The target is a peptidase inhibitor.

Target sequence: MNVRKRIALTAAAAAVSGGLALAPAAGASAAPAPAGHGSVTVQRAPANCPRGYLCVYPKLNFKGTPKKVRSNNRNLQHYGGAFNWPLSAYNNGTQCSVTVYQKANYRGQHAKLNRGTGWKAIGGNLLTIYSNKWCVR

Starting minibinder sequence: QDNTPEARAFKRRLKRIRGKIFEIDDLAGGSAAAQRELRRKKRAALAELRRWLAATPDPENRELVQYLIRKVESIQ

A model of the two together, with the target as the first chain:
């Protein structure tokens, strides 16, 4: 079968492959579908997430009234609300990533959320956010 | 809007499903016996969630039920 040799002729369509460099836009144009397991860079923080805060939402897609966190917290459980069932979150911090933990005292399942990014849908085994720590490498 | 009988029923079912998801999560990463129980509870929860999705016309509520399906599928 000599069909493989005609693949080399499509290299002459390198002008068409010029679009190949733009094809990786699939990673940029595709919704960061890793449903809460990865970060989604949004053009703008949600209006109700003030600068300097981690915002944790009781609904998907940064909807509802967030719980807002500015510092490191060893125990968020008693604040209730979205910490008991976080569905989305945004890091509007000014300097660092934030790591959120399912258990108090920085224990259990955790995930890092980069500055200026958010999770439209928190996935994986992260069912609660009971502690947070800024600037964890 | 959030006080209709339909909205209250949806919220009650959501609360019950949340409890089942926590039960499933408690079994994650456990012994062989816990893993067998995990698989059984996941199958039951997913069947219930899929029936619920089929019976849910509201788009926002459908998105939430779809999210819950993905959440349960992800627990191991």
């Amino acid at each position: 079968m000599n069909v493989r040799k005609r693949i080399a002729l499509t290299a002459a369509a390198a002008a068409v492959s010029g679009g190949l460099a733009l094809a990786p836009a699939a990673g940029a144009s595709a919704a960061p579908a890793p449903a809460g397991h990865g970060s989604v860079t949004v053009q703008r923080a949600p209006a109700n997430c003030p600068r300097g805060y981690l915002c944790v939402y009781p609904k998907l897609n940064f909807k509802g009234t967030p719980k807002k966190v500015r510092s490191n917290n060893r125990n968020l459980q008693h604040y209730g609300g979205a910490f008991n069932w976080p569905l989305s979150a945004y890091n509007n911090g000014t300097q660092c990533s934030v790591t959120v933990y399912q258990k108090a005292n920085y224990r259990g399942q955790h995930a890092k959320l980069n500055r200026g990014t958010g999770w439209k849908a928190i996935g994986g085994n992260l069912l609660t956010i009971y502690s947070n720590k800024w600037c964890v490498r | 809007q959030d006080n209709t009988p339909e909205a209250r029923a949806f919220k009650r079912r959501l609360k019950r499903i949340r409890g089942k998801i926590f039960e499933i999560d408690d079994l994650a990463g456990g012994s062989a016996a816990a893993q067998r129980e995990l698989r059984r509870k996941k199958r039951a929860a997913l069947a219930e969630l899929r029936r619920w999705l089929a019976a849910t016309p509201d788009p926002e509520n459908r998105e939430l039920v779809q999210y819950l399906i993905r959440k349960v599928e992800s627990i191991q």

All structures and binding effects described here were computed, and none was measured.

## Variant 1: positions 64 and 67

With Leu64→Ile/Tyr67→Val in the binder's third helix, the target was predicted to be held far more weakly than by the parent (the best design so far, here the starting one). Tyr67 had touched the target's Leu60, Leu87, Ala121 and Ile122 and hydrogen-bonded to the Ile122 backbone, whereas valine reached only Leu60. Ile64 sat closer against the target's Leu60 and Leu87, but the binder shifted and its Lys71 lost a hydrogen bond to the target's Gly123. Neither mutation could be blamed individually.

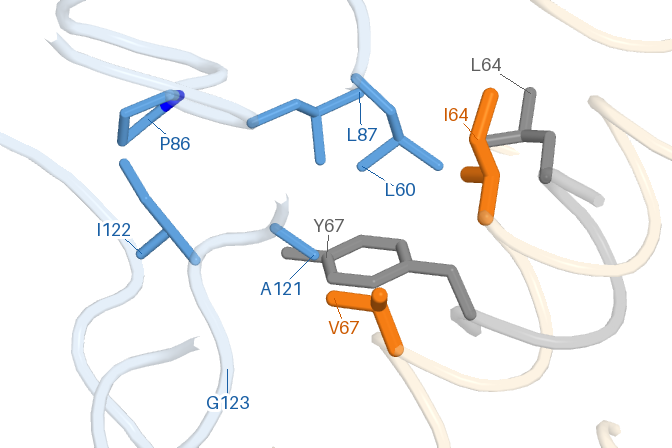
Leu64→Ile/Tyr67→Val near the target's Leu60, Leu87 and Ile122, with old side chains gray, new ones orange and target residues blue. Each close-up shows one of several predicted models, with close polar atoms joined by dashes; a bond that most other predictions lack is treated as absent in the text.

## Variant 2: position 22

After Phe22→Met in the first helix, predicted affinity decreased. The ring had rested on the target's Leu127 and Thr128, while methionine only grazed Leu127. A broad, rigid side chain probably covered this patch better than a flexible one.

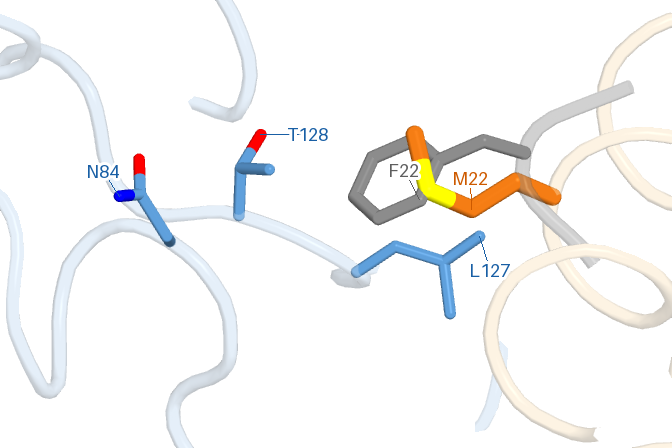
Phe22→Met beside the target's Leu127 and Thr128.

## Variant 3: positions 63 and 76

Against the parent, Glu63→Val/Gln76→Met lost heavily on predicted affinity, and no reliable binding arrangement emerged. Glu63 had leaned on the target's Leu60 and hydrogen-bonded to its Asn61, a bond valine's side chain cannot make. Terminal Gln76 had no lasting contact, making position 63 the likelier cause.

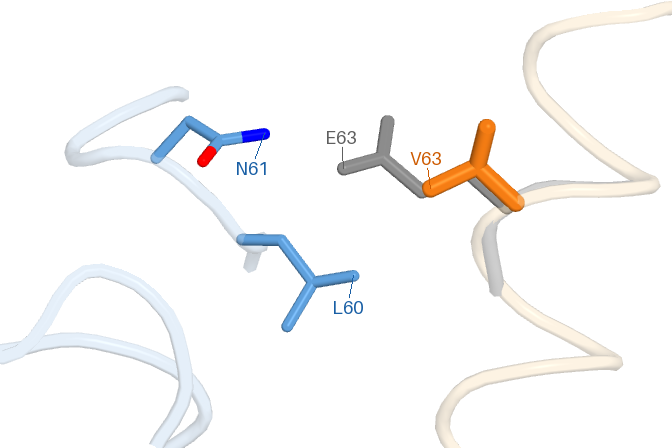
Glu63→Val overlaid on the parent's pose, by the target's Leu60 and Asn61.

## Variant 4: positions 25 and 71

Asp25→Tyr/Lys71→Leu rendered the binder far less potent in the prediction, with its placement uncertain. Both original residues had touched the target's Leu127, and Lys71 had also hydrogen-bonded to the backbone of the target's Ile122, Gly123 and Gly124. Leucine has no amine to offer that loop, though the bulky tyrosine may also have hurt.

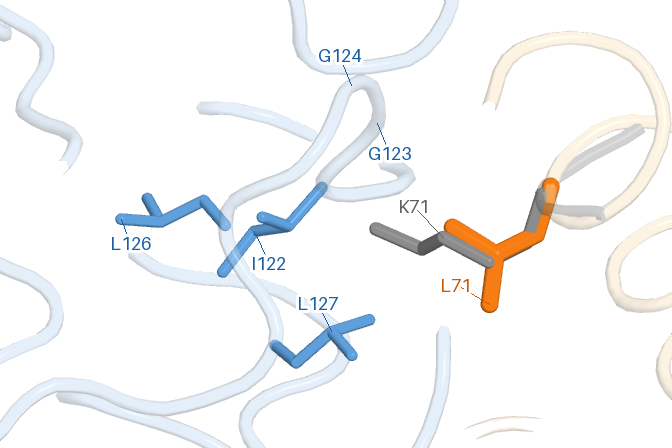
Lys71→Leu overlaid on the parent's pose, by the target's Ile122–Gly124 and Leu127.

## Variant 5: positions 14 and 71

In the Leu14→Ile/Lys71→Phe variant, modelled binding was much weaker than in the parent, and the complex was poorly defined. Leu14 had lain against the target's Trp85, and isoleucine kept its hydrophobic character. Phenylalanine was the more drastic change, since its ring could not replace lysine's hydrogen bonds.

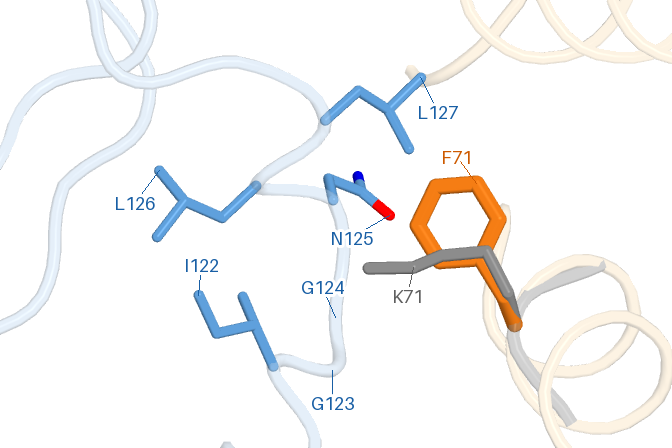
Lys71→Phe overlaid on the parent's pose, by the target's Ile122–Leu127 loop.

## Variant 6: position 60

With Glu60→Ile in the third helix, the predicted hold on the target was far weaker. The binder moved, but neither residue made a steady target contact, so the contacts did not explain the loss.

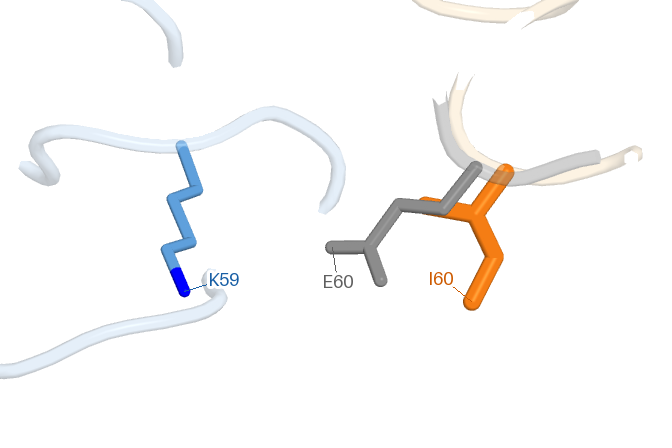
Glu60→Ile with the target's Lys59.

## Variant 7: positions 73 and 74

Following Glu73→Val/Ser74→Ala, computed affinity increased, and this variant became the parent. Position 73 stayed clear of the target, while position 74 brushed the target's Gly124 and Asn125 both before and after. Alanine may have steadied the end of the third helix, but the contacts offered no explanation.

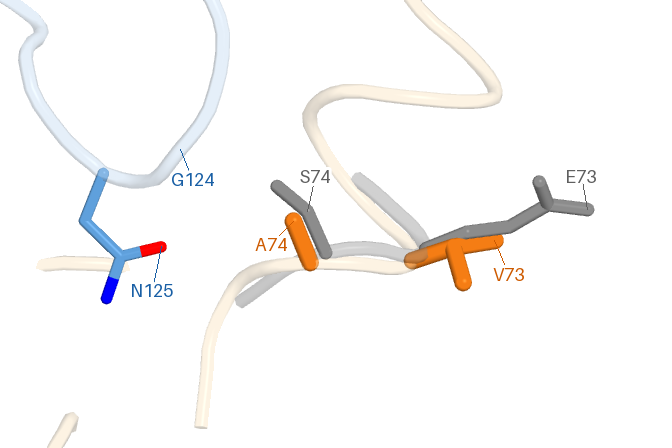
Glu73→Val/Ser74→Ala with the target's Gly124 and Asn125.

## Variant 8: position 67

Against the new parent, Tyr67→Val won on predicted affinity and was carried forward. Valine again kept only the contact with the target's Leu60, but the binder settled differently. Its Leu64 now pressed on the target's Leu87, and its Lys71 lay against the target's Trp85 and Gly123 while giving up a hydrogen bond to Gly124.

The smaller side chain apparently let its neighbors fit better. This cast suspicion on Leu64→Ile in the first variant, although the two parents also differed at positions 73 and 74.

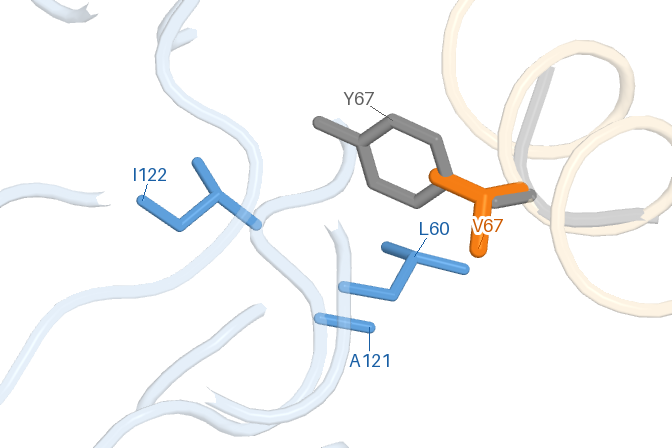
Tyr67→Val by the target's Leu60, Ala121 and Ile122, with the old binder overlaid on the new pose.

## Variant 9: positions 18 and 67

Arg18→Met/Val67→Tyr left the binder much less potent by prediction, without a dependable position on the target. Arg18, in the first helix, had rested on the target's Trp85, and Val67 on its Leu60. Restoring tyrosine reversed the previous gain, but earlier designs had docked with it, which suggested that losing arginine mattered too.

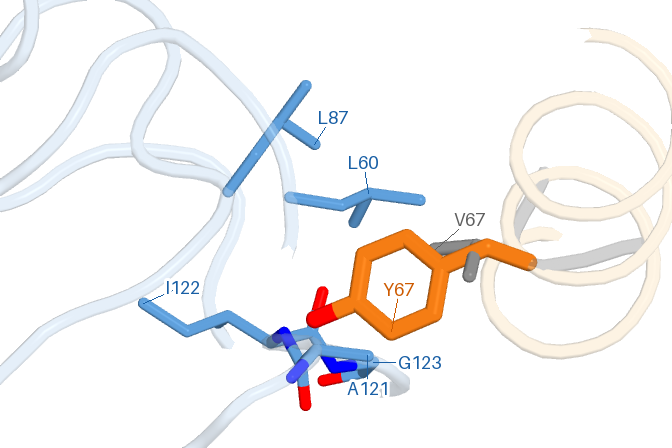
Val67→Tyr overlaid on the parent's pose, by the target's Leu60, Leu87 and Ile122.

## Variant 10: positions 18 and 19

In the Arg18→Val/Gly19→Trp variant, computed binding was far weaker, and no clear complex formed. Valine was probably too short to cover the target's Trp85 as arginine had. Gly19 had made no stable contact, but a large ring there could have added its own penalty.

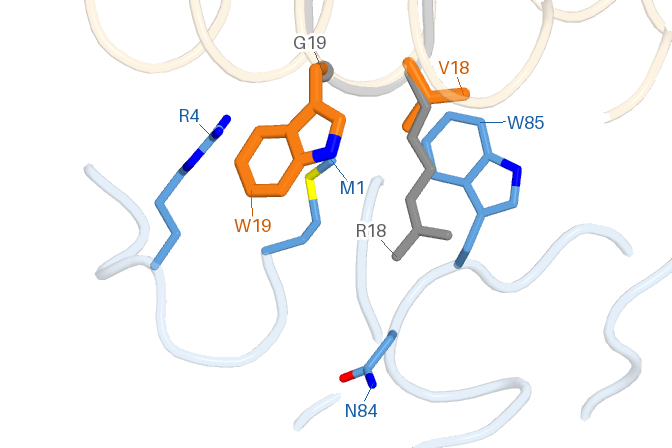
Arg18→Val/Gly19→Trp overlaid on the parent's pose, by the target's Asn84 and Trp85.

## Variant 11: positions 18 and 28

With Arg18→Ala/Ala28→Asn, the target was expected to be held far more loosely, and the docking was uncertain. Alanine removed most of the side chain that had met the target's Trp85. Ala28 sat in a binder loop with no persistent contact, so suspicion again fell on position 18.

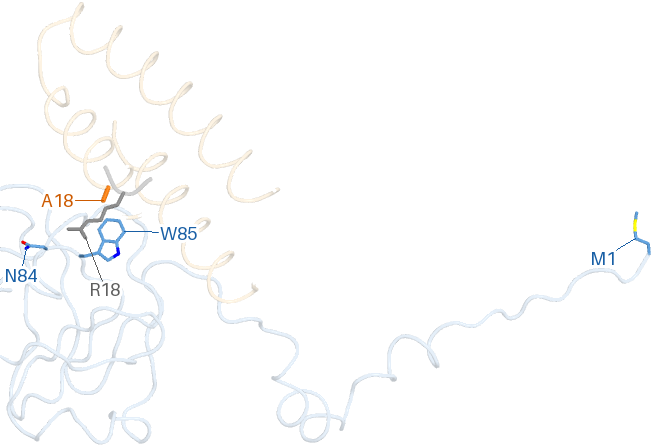
Arg18→Ala by the target's Asn84 and Trp85.

## Variant 12: positions 26 and 71

After Asp26→Asn/Lys71→Ile, predicted affinity dropped sharply, with no trustworthy placement. Asp26, in the first helix, had not engaged the target. Lys71 had lain among the target's Trp85, Gly123 and Leu127 while hydrogen-bonding to the Ile122 backbone. Isoleucine offered a hydrophobic surface but lacked both the reach and the polar tip.

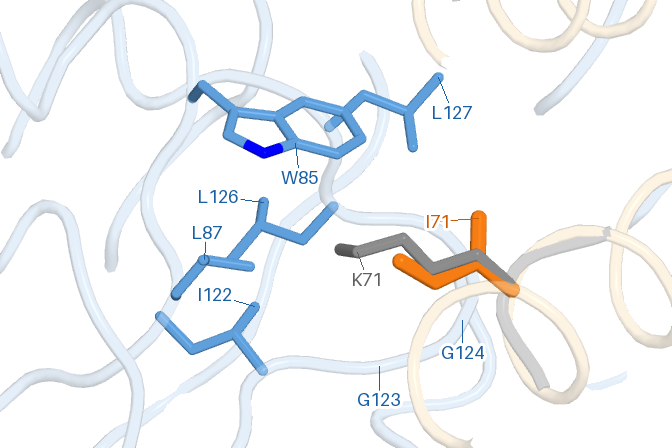
Lys71→Ile overlaid on the parent's pose, by the target's Trp85, Ile122, Gly123 and Leu127.

## Variant 13: positions 18 and 41

Against the parent, Arg18→Met/Lys41→Arg lost badly on modelled affinity and found no convincing pose. Lys41→Arg was a conservative change in the second helix, at a position with no steady contact. Methionine's length alone therefore seemed insufficient at position 18. Arginine's flat, charged end may suit the target's Trp85, as cations often pair well with aromatic rings.

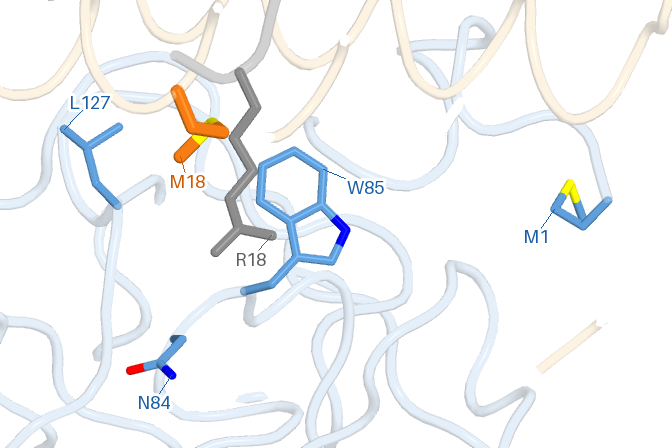
Arg18→Met by the target's Asn84, Trp85 and Leu127.

## Variant 14: positions 21 and 63

Ile21→Leu/Glu63→Ser made the binder far less potent in the model. Leu21 preserved the first helix's contact with the target's Leu127, but Ser63 lost the hydrogen bond to the target's Asn61 and hardly reached its Leu60. The binder's Phe22 and Lys71 also came off the target's Trp85. Shortening Glu63 was a plausible cause, though Leu21 could have disturbed the packing too.

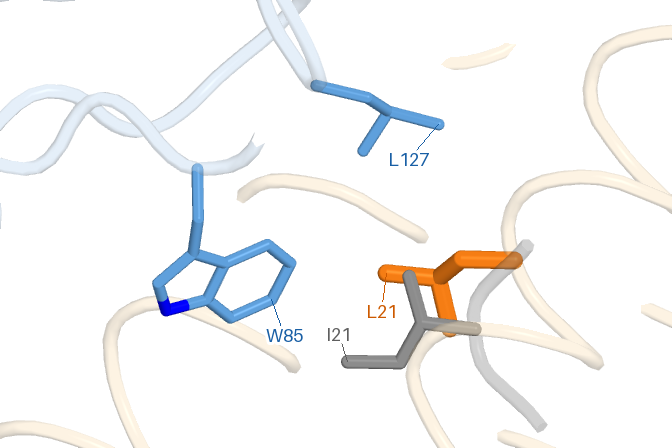
Ile21→Leu by the target's Trp85 and Leu127.

## Variant 15: positions 1 and 14

In the Gln1→Glu/Leu14→Val variant, predicted binding was stronger, and it became the parent. Leu14 had by now lost its early contact with the target's Trp85, and neither position touched the target consistently before or after. The binder shifted, but the contacts did not reveal which mutation helped or why.

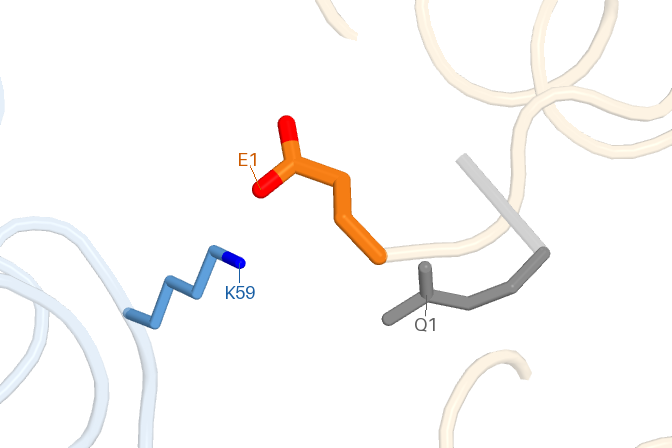
Gln1→Glu with the target's Lys59, the old binder overlaid on the new pose.

## Variant 16: position 71

With Lys71→Gln alone, the predicted grip on the target was far weaker. Glutamine still touched the target's Gly123 and Leu127, but lost the Trp85 contact and the hydrogen bonds to Ile122 and Gly123, the latter made between backbones. As the binder moved, its Val14 met Trp85, but its Phe22 and Leu68 left that ring and its Val67 left the target's Leu60. Polarity was evidently not enough, and lysine's length and charge probably positioned the wider interface.

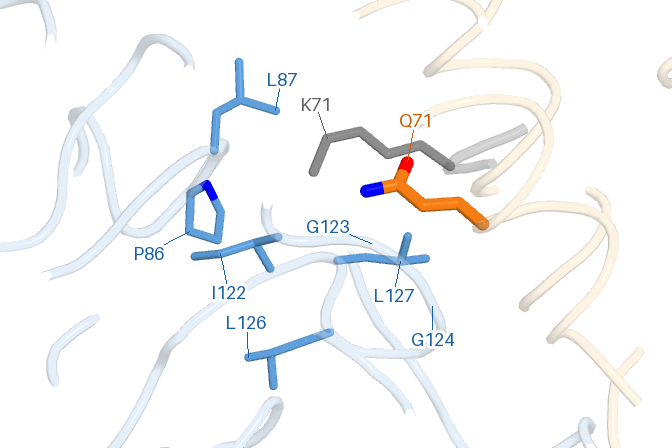
Lys71→Gln by the target's Ile122, Gly123 and Leu127.

## Variant 17: positions 63 and 71

Following Glu63→Arg/Lys71→Asp, computed affinity fell steeply, and the binder had no well-defined position. Both charges were reversed. Arginine replaced the glutamate that had bonded to the target's Asn61, while the short, negative aspartate was a poor match for the backbone carbonyls of the target's Ile122 loop.

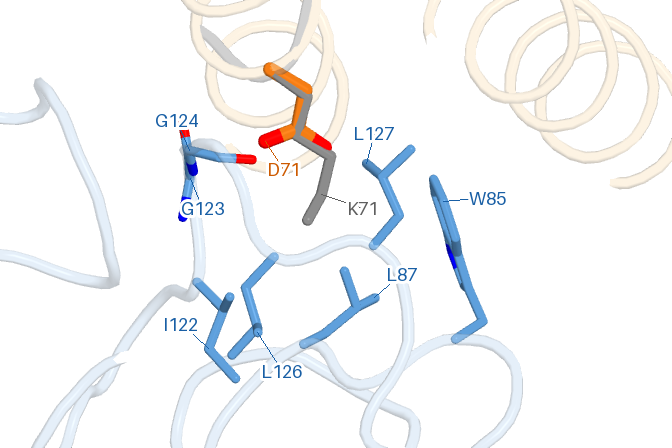
Lys71→Asp overlaid on the parent's pose, by the target's Trp85, Ile122, Gly123 and Leu127.

## What the target wants

The best design was variant 15, carrying Gln1→Glu/Leu14→Val/Tyr67→Val/Glu73→Val/Ser74→Ala. It had a confidently modelled interface and was predicted to bind far better than the starting design.

Final sequence: EDNTPEARAFKRRVKRIRGKIFEIDDLAGGSAAAQRELRRKKRAALAELRRWLAATPDPENRELVQVLIRKVVAIQ

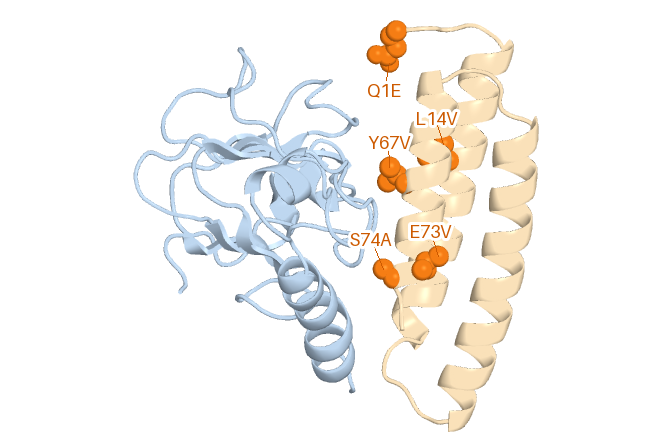
The final complex, with the target pale blue, the binder pale orange and side chains that differ from the start shown as orange spheres.

The predictions favored a binder whose first and third helices covered the target's Trp85 and Leu127. The binder's Arg18, Phe22 and Leu68 met Trp85, and its Ile21, Phe22 and Asp25 met Leu127, with Asp25 also hydrogen-bonding to the target's Gln102. Lys71 spanned both hydrophobic residues and bonded to the target's backbone. Every variant replacing Lys71 or Arg18 fared much worse, although only Lys71 was tested alone. Long, positive side chains were preferred at both sites, and an aromatic ring at position 22.

Around the target's Leu60 and Leu87, the predictions favored leucine at binder position 64 and a compact valine at 67. Beside them, glutamates were preferred: Glu63 bonded to the target's Asn61, and Glu60 formed a salt bridge with its Lys63 in the final model, a possible clue to the earlier cost of isoleucine there. Further along the helix, Arg70 rested on the target's Gly123, and a small Ala74 on its Gly124 and Asn125.

The changes to avoid, by these predictions, were trading the charged residues at 18, 60, 63 and 71 for hydrophobic ones, shortening them or reversing their charge. Extra bulk was no guarantee of a better fit, since at position 67 the side chain that touched less of the target gave the stronger predicted binding.